Engineer: A loop glutamate on the target, Gp65, is ringed by hydrogen bonds from our starting nanobody.

The target is: MGRSRYVVSAYLYFDLKDVADPVAKMAVRRNEALEGNRFIAFPGCPLEGIELEDGQIEMRFPRGEEIRTVLINWLMYWGTPFRVLP

The starting binder is: QVQLVESGGGLVQPGGSLRLSCAASGFTFSLYEMNWVRQPPGKGLEWVSAISLGGFFKYYADSVEGRFTIIRDNDKKMVYLQMTSLKTEDTAVYYCARVMDYYGDVDPEDIDPEGQGTQVTVSS

This is the structural model for those sequences.
């Protein structure tokens, strides 16, 4: 029974400038032309993000507890301030 | 109108290769995790593979890991499944499917195929 589930309930944000230099320098980017999204992945981070024009990184806030914990631990380990918005 | 059109299936011998394609339209393709699922004859849907929005993360069912590769091209709105070392148990109708919330376990019953699928038959 397919129910649904194309709904994102929250997003996580942090500023690229707040990412520790070793991690930021190792980031890998893939930009697309069609929609203009600027995808970015960081070493050790379990999710990719979208780099916004204002320098913020946007990620979908995971609903799965395990991957959410890994993501939060990664942010805390590197001291990256973040906020979660609905 | 959302459309997912699968193609590239066919009849192959065990050990053979095929590349499936999925053409997407009617939605913002790059905002969805894309998946392949399959339905073997007389059975329910079985999850095969997933790929993240920008393609940085790829996931596979244990039964296909090492033999199948998922690829996406966001500019062309395409998803592919490169299949090698095919086995008779890979015989199925293959569908691509989109999932927006891929950050948890995905139950195959929660994935709704939207296209007609493409038949892969692996037989001597």

Analyst: That is target E48, facing the binder's second recognition loop, CDR2. Numbering is sequential along each chain, with no antibody scheme. Every structure and effect here comes from computed predictions, not measurements. Each mutant is compared with the parent sequence, the best design so far.

Engineer: Suppose the binder takes L to M at position 53 and F to L at position 56. What happens to binding?

Analyst: It likely improves, making this the parent sequence. In CDR2, M53 stays against target F39 and trades R60 for I50. Binder L56 loses target R29 but still fills the largely hydrophobic patch around V28, F39, I40 and A41. Binder G55 gains a backbone hydrogen bond to target E48, so the loop may sit more snugly, though neither mutation can take sole credit.

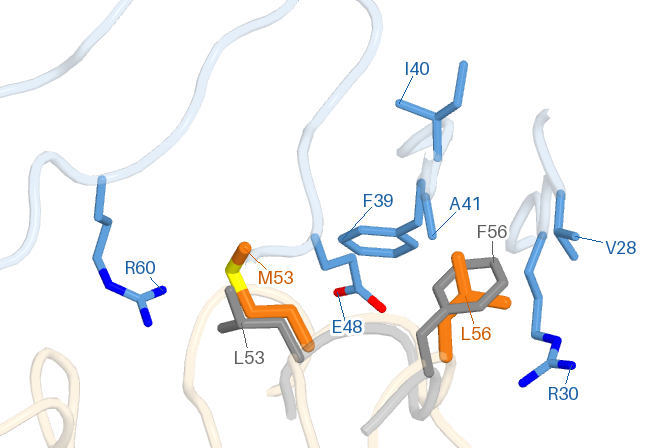
Binder L53 to M and F56 to L, old side chains gray and new orange, with target F39, A41 and E48 in blue. Here and below, any dashes link polar atoms that lie close in one sampled model; some don't hold up in repeat predictions, and the text doesn't count them.

Engineer: Should I expect E to W at position 33 and M to Y at position 53 to leave binding intact, or change it?

Analyst: Expect a large change for the worse. Binder position 33, in CDR1, loses its salt bridge to target R60, and tryptophan finds no lasting partner. Y53 still meets target F39, so lost charge or added bulk could be responsible.

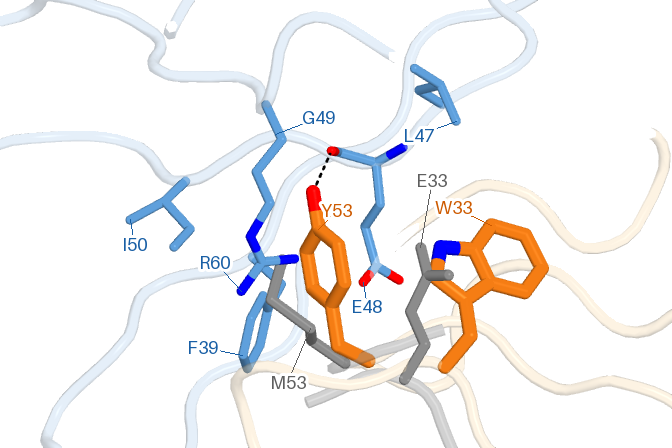
Binder E33 to W and M53 to Y, with target F39 and R60.

Engineer: Is S to R at position 30, with D to Y at position 101, harmful or helpful?

Analyst: Very harmful, apparently, with no reliable complex predicted. In the parent sequence, S30 hydrogen-bonds to target E32 and N37, while D101 in CDR3 pairs with target R63. Bulky replacements may disrupt either site.

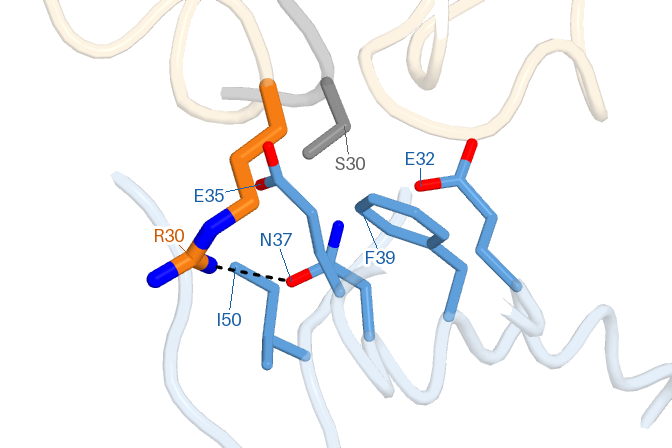
Binder S30 to R, with target E32, E35 and N37.

Engineer: What would L to T at position 31 and S to K at position 52 do to binding?

Analyst: It would probably weaken greatly. Binder position 31 is peripheral either way. K52 touches target E48 but lacks serine's hydrogen bond, suggesting that a well-placed hydroxyl matters more here than opposite charge.

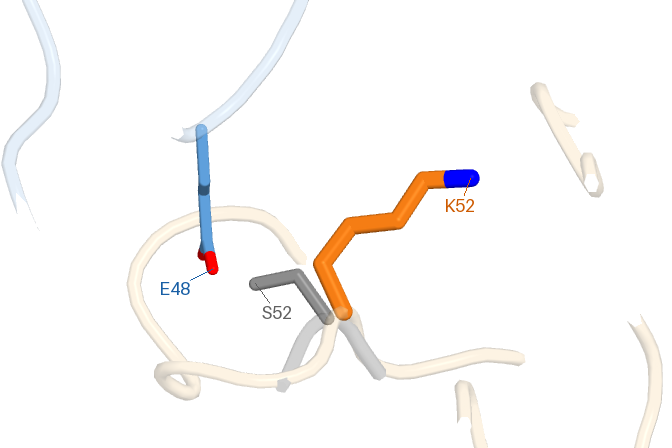
Binder S52 to K, with target E48.

Engineer: Does binding stay intact with S to G at position 30 and D to G at position 105?

Analyst: It is predicted to stay about the same, so the parent sequence stands. The binder gives up hydrogen bonds to target E32 and N37 and a salt bridge to R63. A new salt bridge from binder D101 to target R60 may compensate.

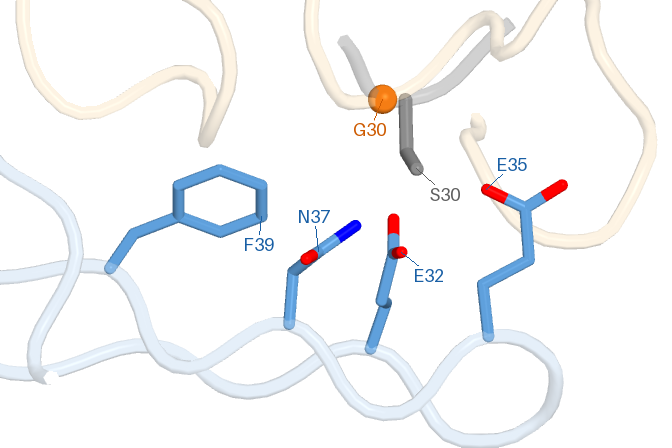
Binder S30 to G, with target E32 and N37.

Engineer: Do G to N at position 55 and R to M at position 98 help or harm?

Analyst: They harm, by prediction. Binder M98 settles against target Y6, but N55 loses glycine's backbone hydrogen bonds to target R30 and E48. This turn may need glycine's conformational freedom.

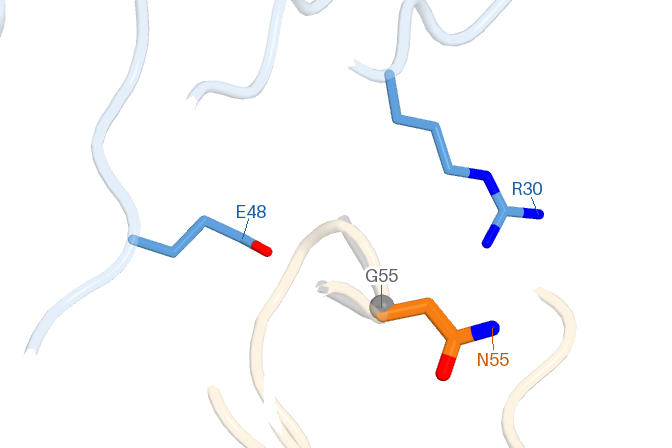
Binder G55 to N, with target R30 and E48.

Engineer: Suppose we introduce L to V at position 31 and F to Y at position 57?

Analyst: Binding probably weakens. Binder position 31 still only grazes the target, while Y57 keeps phenylalanine's packing and adds target P46 and a hydrogen bond to the C45 backbone. The contacts don't explain the decline.

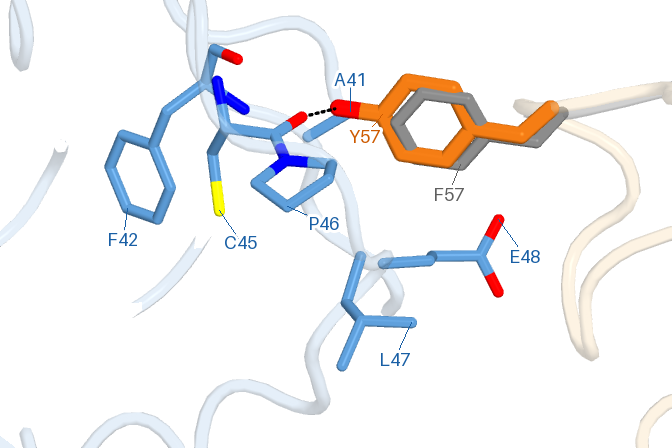
Binder F57 to Y, with target C45, P46 and L47.

Engineer: Should binding change with T to R at position 28, L to E at position 56, F to E at position 57 and M to Q at position 100?

Analyst: Expect it to be far worse, with no dependable placement. Binder L56 and F57 cover hydrophobic target residues such as F39 and L47, where burying carboxylates is probably costly. The other mutations may contribute, since T28 contacts target E35 and M100 contacts target R60.

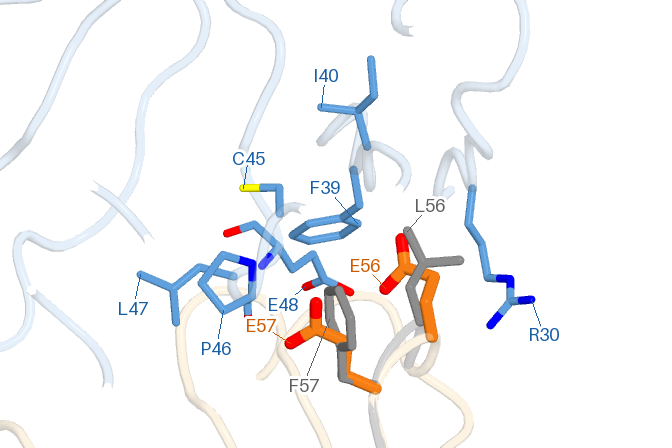
Binder L56 and F57 to E, laid onto the parent pose, with target F39, L47 and E48.

Engineer: Is E to S at position 33, with M to I at position 53, helpful or harmful?

Analyst: Harmful, the prediction suggests. Binder I53 keeps methionine's partners, but S33 cannot form the salt bridge to target R60. Binder G55 and L56 also lose contacts, perhaps because branched isoleucine shifts the loop.

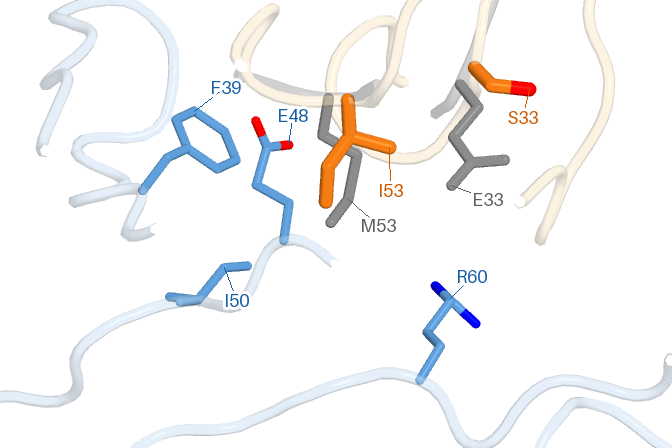
Binder E33 to S and M53 to I, with target F39, I50 and R60.

Engineer: What happens with E to T at position 33, M to E at position 100, D to E at position 110 and D to T at position 112?

Analyst: Binding likely improves, and all four enter the parent sequence. Target R60 loses its salt bridge to binder position 33 but gains one from E100, where methionine offers only a backbone hydrogen bond. Binder Y102 also engages that arginine. With T33, E110 and T112 making no lasting contact, moving the acid into CDR3 is a plausible, unisolated cause.

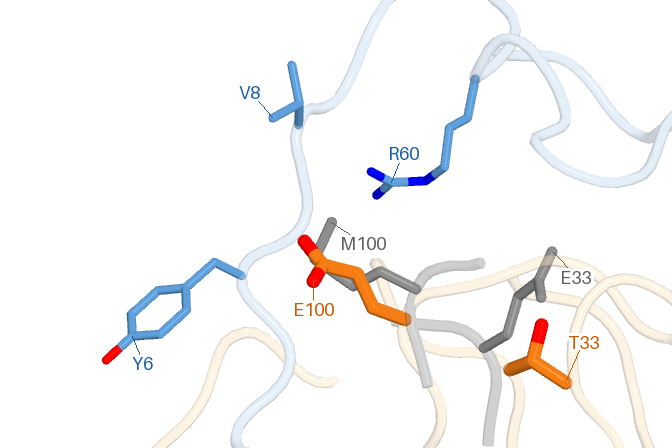
Binder E33 to T and M100 to E, with target Y6, V8 and R60.

Engineer: Will S to R at position 52, E to Q at position 100, Y to F at position 102 and G to Y at position 104 preserve binding or alter it?

Analyst: Alter it, much for the worse, with no trustworthy complex predicted. The binder loses the hydroxyl serving target E48 and the charge and hydroxyl facing target R60. Any of these could matter, as could bulk at position 104.

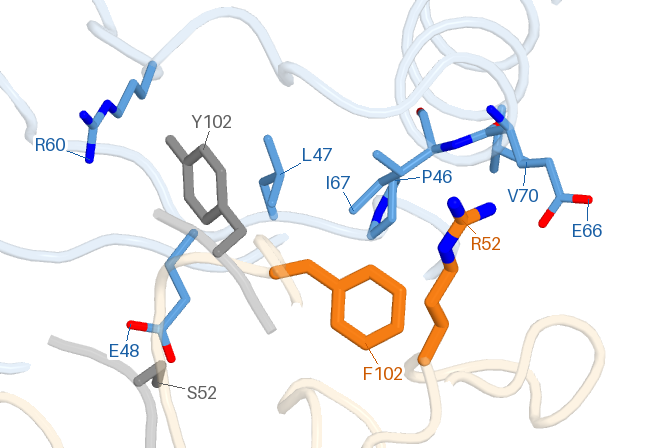
Binder S52 to R and Y102 to F, with target L47, E48 and R60.

Engineer: Harmful or helpful: L to A at position 31, G to V at position 54, G to K at position 55 and E to Y at position 100?

Analyst: Very harmful, it seems, and the modelled arrangement is uncertain. Both binder glycines hold target E48 through their backbones, so side chains may distort that turn. Tyrosine also removes the charge paired with target R60.

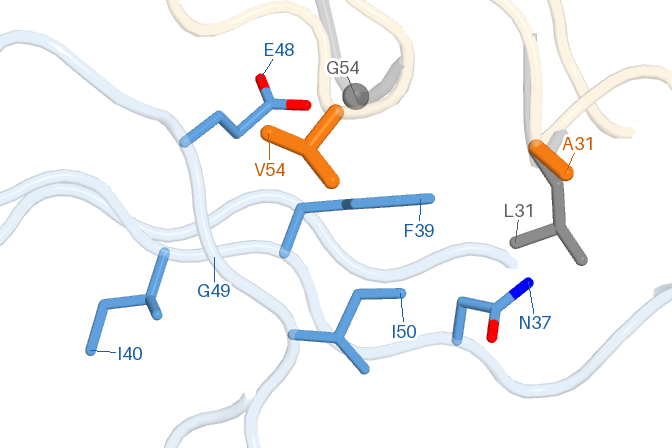
Binder L31 to A and G54 to V, laid onto the parent pose, with target N37, F39 and E48.

Engineer: Suppose the mutations are L to Y at position 56 and V to F at position 106?

Analyst: Binding probably weakens sharply. Binder Y56 loses leucine's packing against target R30, F39 and I40, suggesting that the larger, more polar ring fits poorly. Binder F106 finds no stable contact where valine brushes target R63.

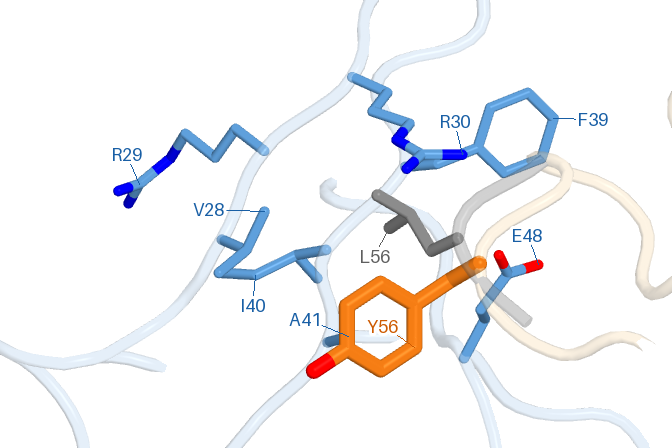
Binder L56 to Y, with target R30, F39 and I40.

Engineer: Should I expect a change from T to A at position 28, S to F at position 30, D to E at position 101 and Y to W at position 102?

Analyst: Yes, a predicted change for the worse. Binder E101 and W102 preserve the polar links to target R63 and R60. CDR1 gains packing on target N37 and F39 but loses its E35 contact and E32 hydrogen bond, possibly a poor trade.

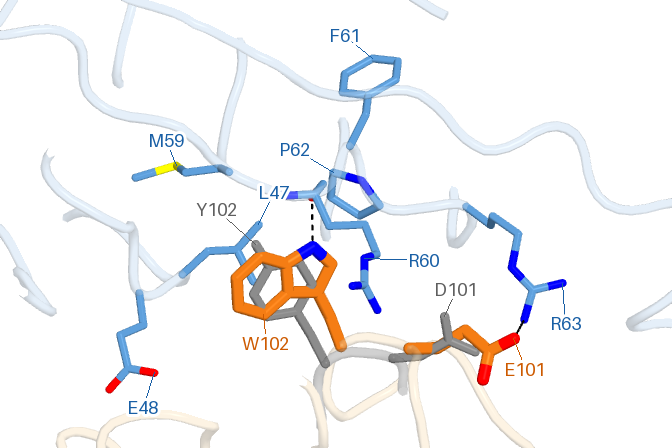
Binder D101 to E and Y102 to W, with target L47, R60 and R63.

Engineer: Does L to F at position 56, with D to G at position 101, hurt or help?

Analyst: It is predicted to hurt. Binder G101 loses the salt bridge to target R63. F56 regains target R29, but its binder neighbours lose contacts with target E48 and A41, as though the ring nudges CDR2 aside.

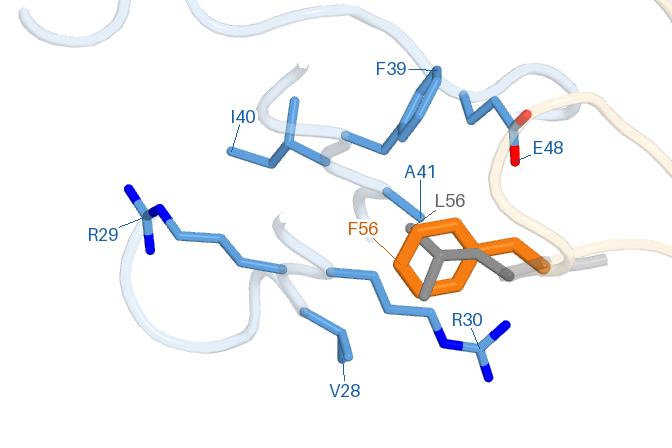
Binder L56 to F, with target R29, A41 and E48.

Engineer: How would binding respond to S to K at position 30 and M to R at position 53?

Analyst: It would probably fall steeply. Binder K30 swaps a hydrogen bond to target E32 for a salt bridge to E35. R53 keeps methionine's contacts but puts a charge beside hydrophobic target F39 and I50, which may be costly.

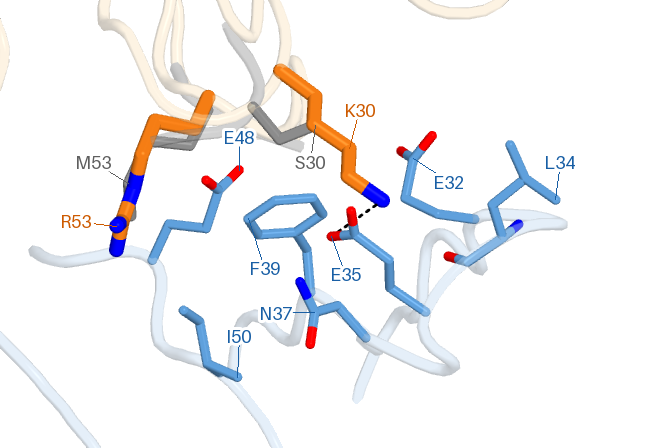
Binder S30 to K and M53 to R, with target E35, F39 and I50.

Engineer: Would G to W at position 54 and Y to F at position 102 leave binding as it is?

Analyst: No, expect it to be much worse, with no convincing docked structure. Tryptophan may crowd the turn where binder G54 holds target E48, and F102 lacks the hydroxyl that probably bonds to target R60's backbone. Their effects can't be separated.

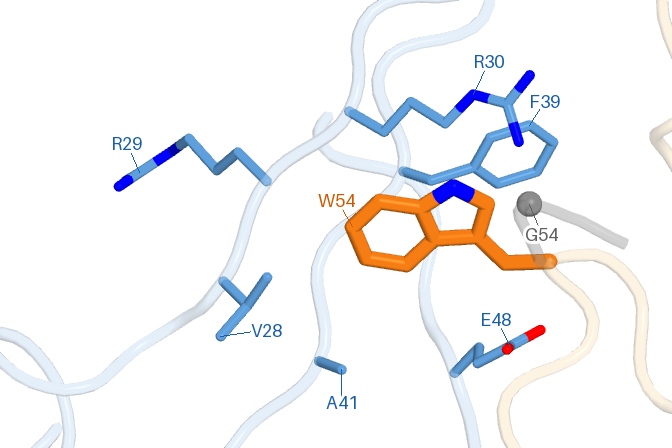
Binder G54 to W, with target R30, F39 and E48.

Engineer: Are L to S at position 31 and D to G at position 101 harmful or helpful?

Analyst: Helpful, by prediction, and both join the parent sequence. Binder position 31 stays marginal, now brushing target R60 instead of N37 and I50. G101 gives up the salt bridge to target R63, but binder E100 gains a backbone hydrogen bond there, and Y102 reaches target P62. Glycine may let CDR3 settle, which points to F56 as the likelier problem in the earlier G101 mutant.

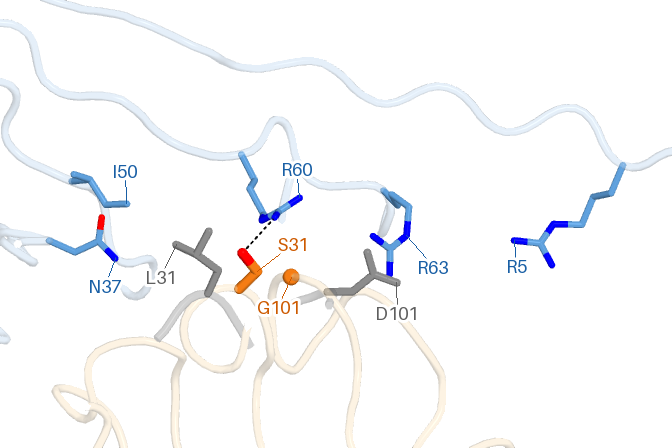
Binder L31 to S and D101 to G, with target N37, R60 and R63.

Engineer: Suppose we make S to N at position 52, G to E at position 54, G to V at position 104 and D to Y at position 105?

Analyst: Binding probably weakens greatly, and the binder cannot be placed reliably. Its E54 would bring like charge toward target E48, while N52 removes serine's hydroxyl. V104 adds bulk near target G64, and Y105 forfeits the salt bridge to target R63.

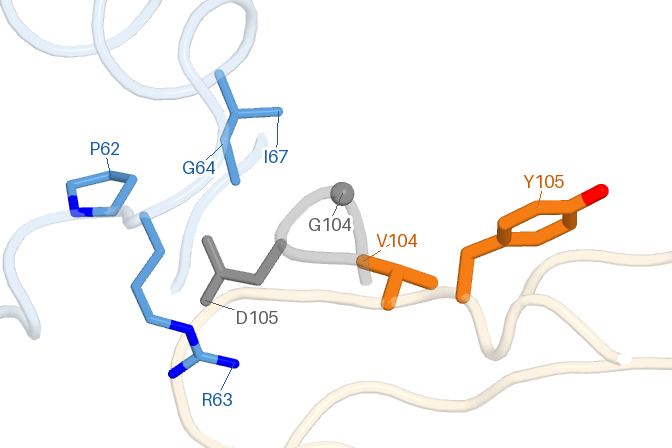
Binder G104 to V and D105 to Y, laid onto the parent pose, with target R63, G64 and I67.

Engineer: Which design comes out best?

Analyst: The one carrying S31, T33, M53, L56, E100, G101, E110 and T112. It is predicted to be far better than the start, with a confidently modelled interface.

Its sequence is: QVQLVESGGGLVQPGGSLRLSCAASGFTFSSYTMNWVRQPPGKGLEWVSAISMGGLFKYYADSVEGRFTIIRDNDKKMVYLQMTSLKTEDTAVYYCARVEGYYGDVDPEEITPEGQGTQVTVSS

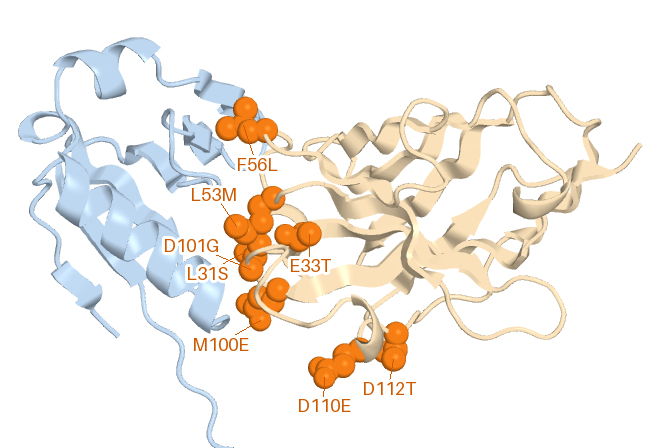
The whole final complex, target pale blue and binder pale orange, with side chains that differ from the start as orange spheres.

Engineer: What does this target want from a binder?

Analyst: The predictions favor a compact CDR2 around target E48, with serine at 52 and glycines at 54 and 55 supplying hydrogen bonds. Beside them, hydrophobic M53, L56 and F57 cover target F39, I40, A41 and L47. In CDR3, they favor acids at 100 and 105 for target R60 and R63, plus tyrosine at 102 for packing and hydrogen bonding. Small polar binder residues S30, N74 and D75 hold the target's edge from E32 to N37.

Because the mutations come in groups, individual preferences remain inferences. The predictions argue against larger residues at binder positions 30, 52, 54 and 55, aromatic rings at 53 or 56, charges at 53, 56 or 57, and leaving target R60 without an acidic partner.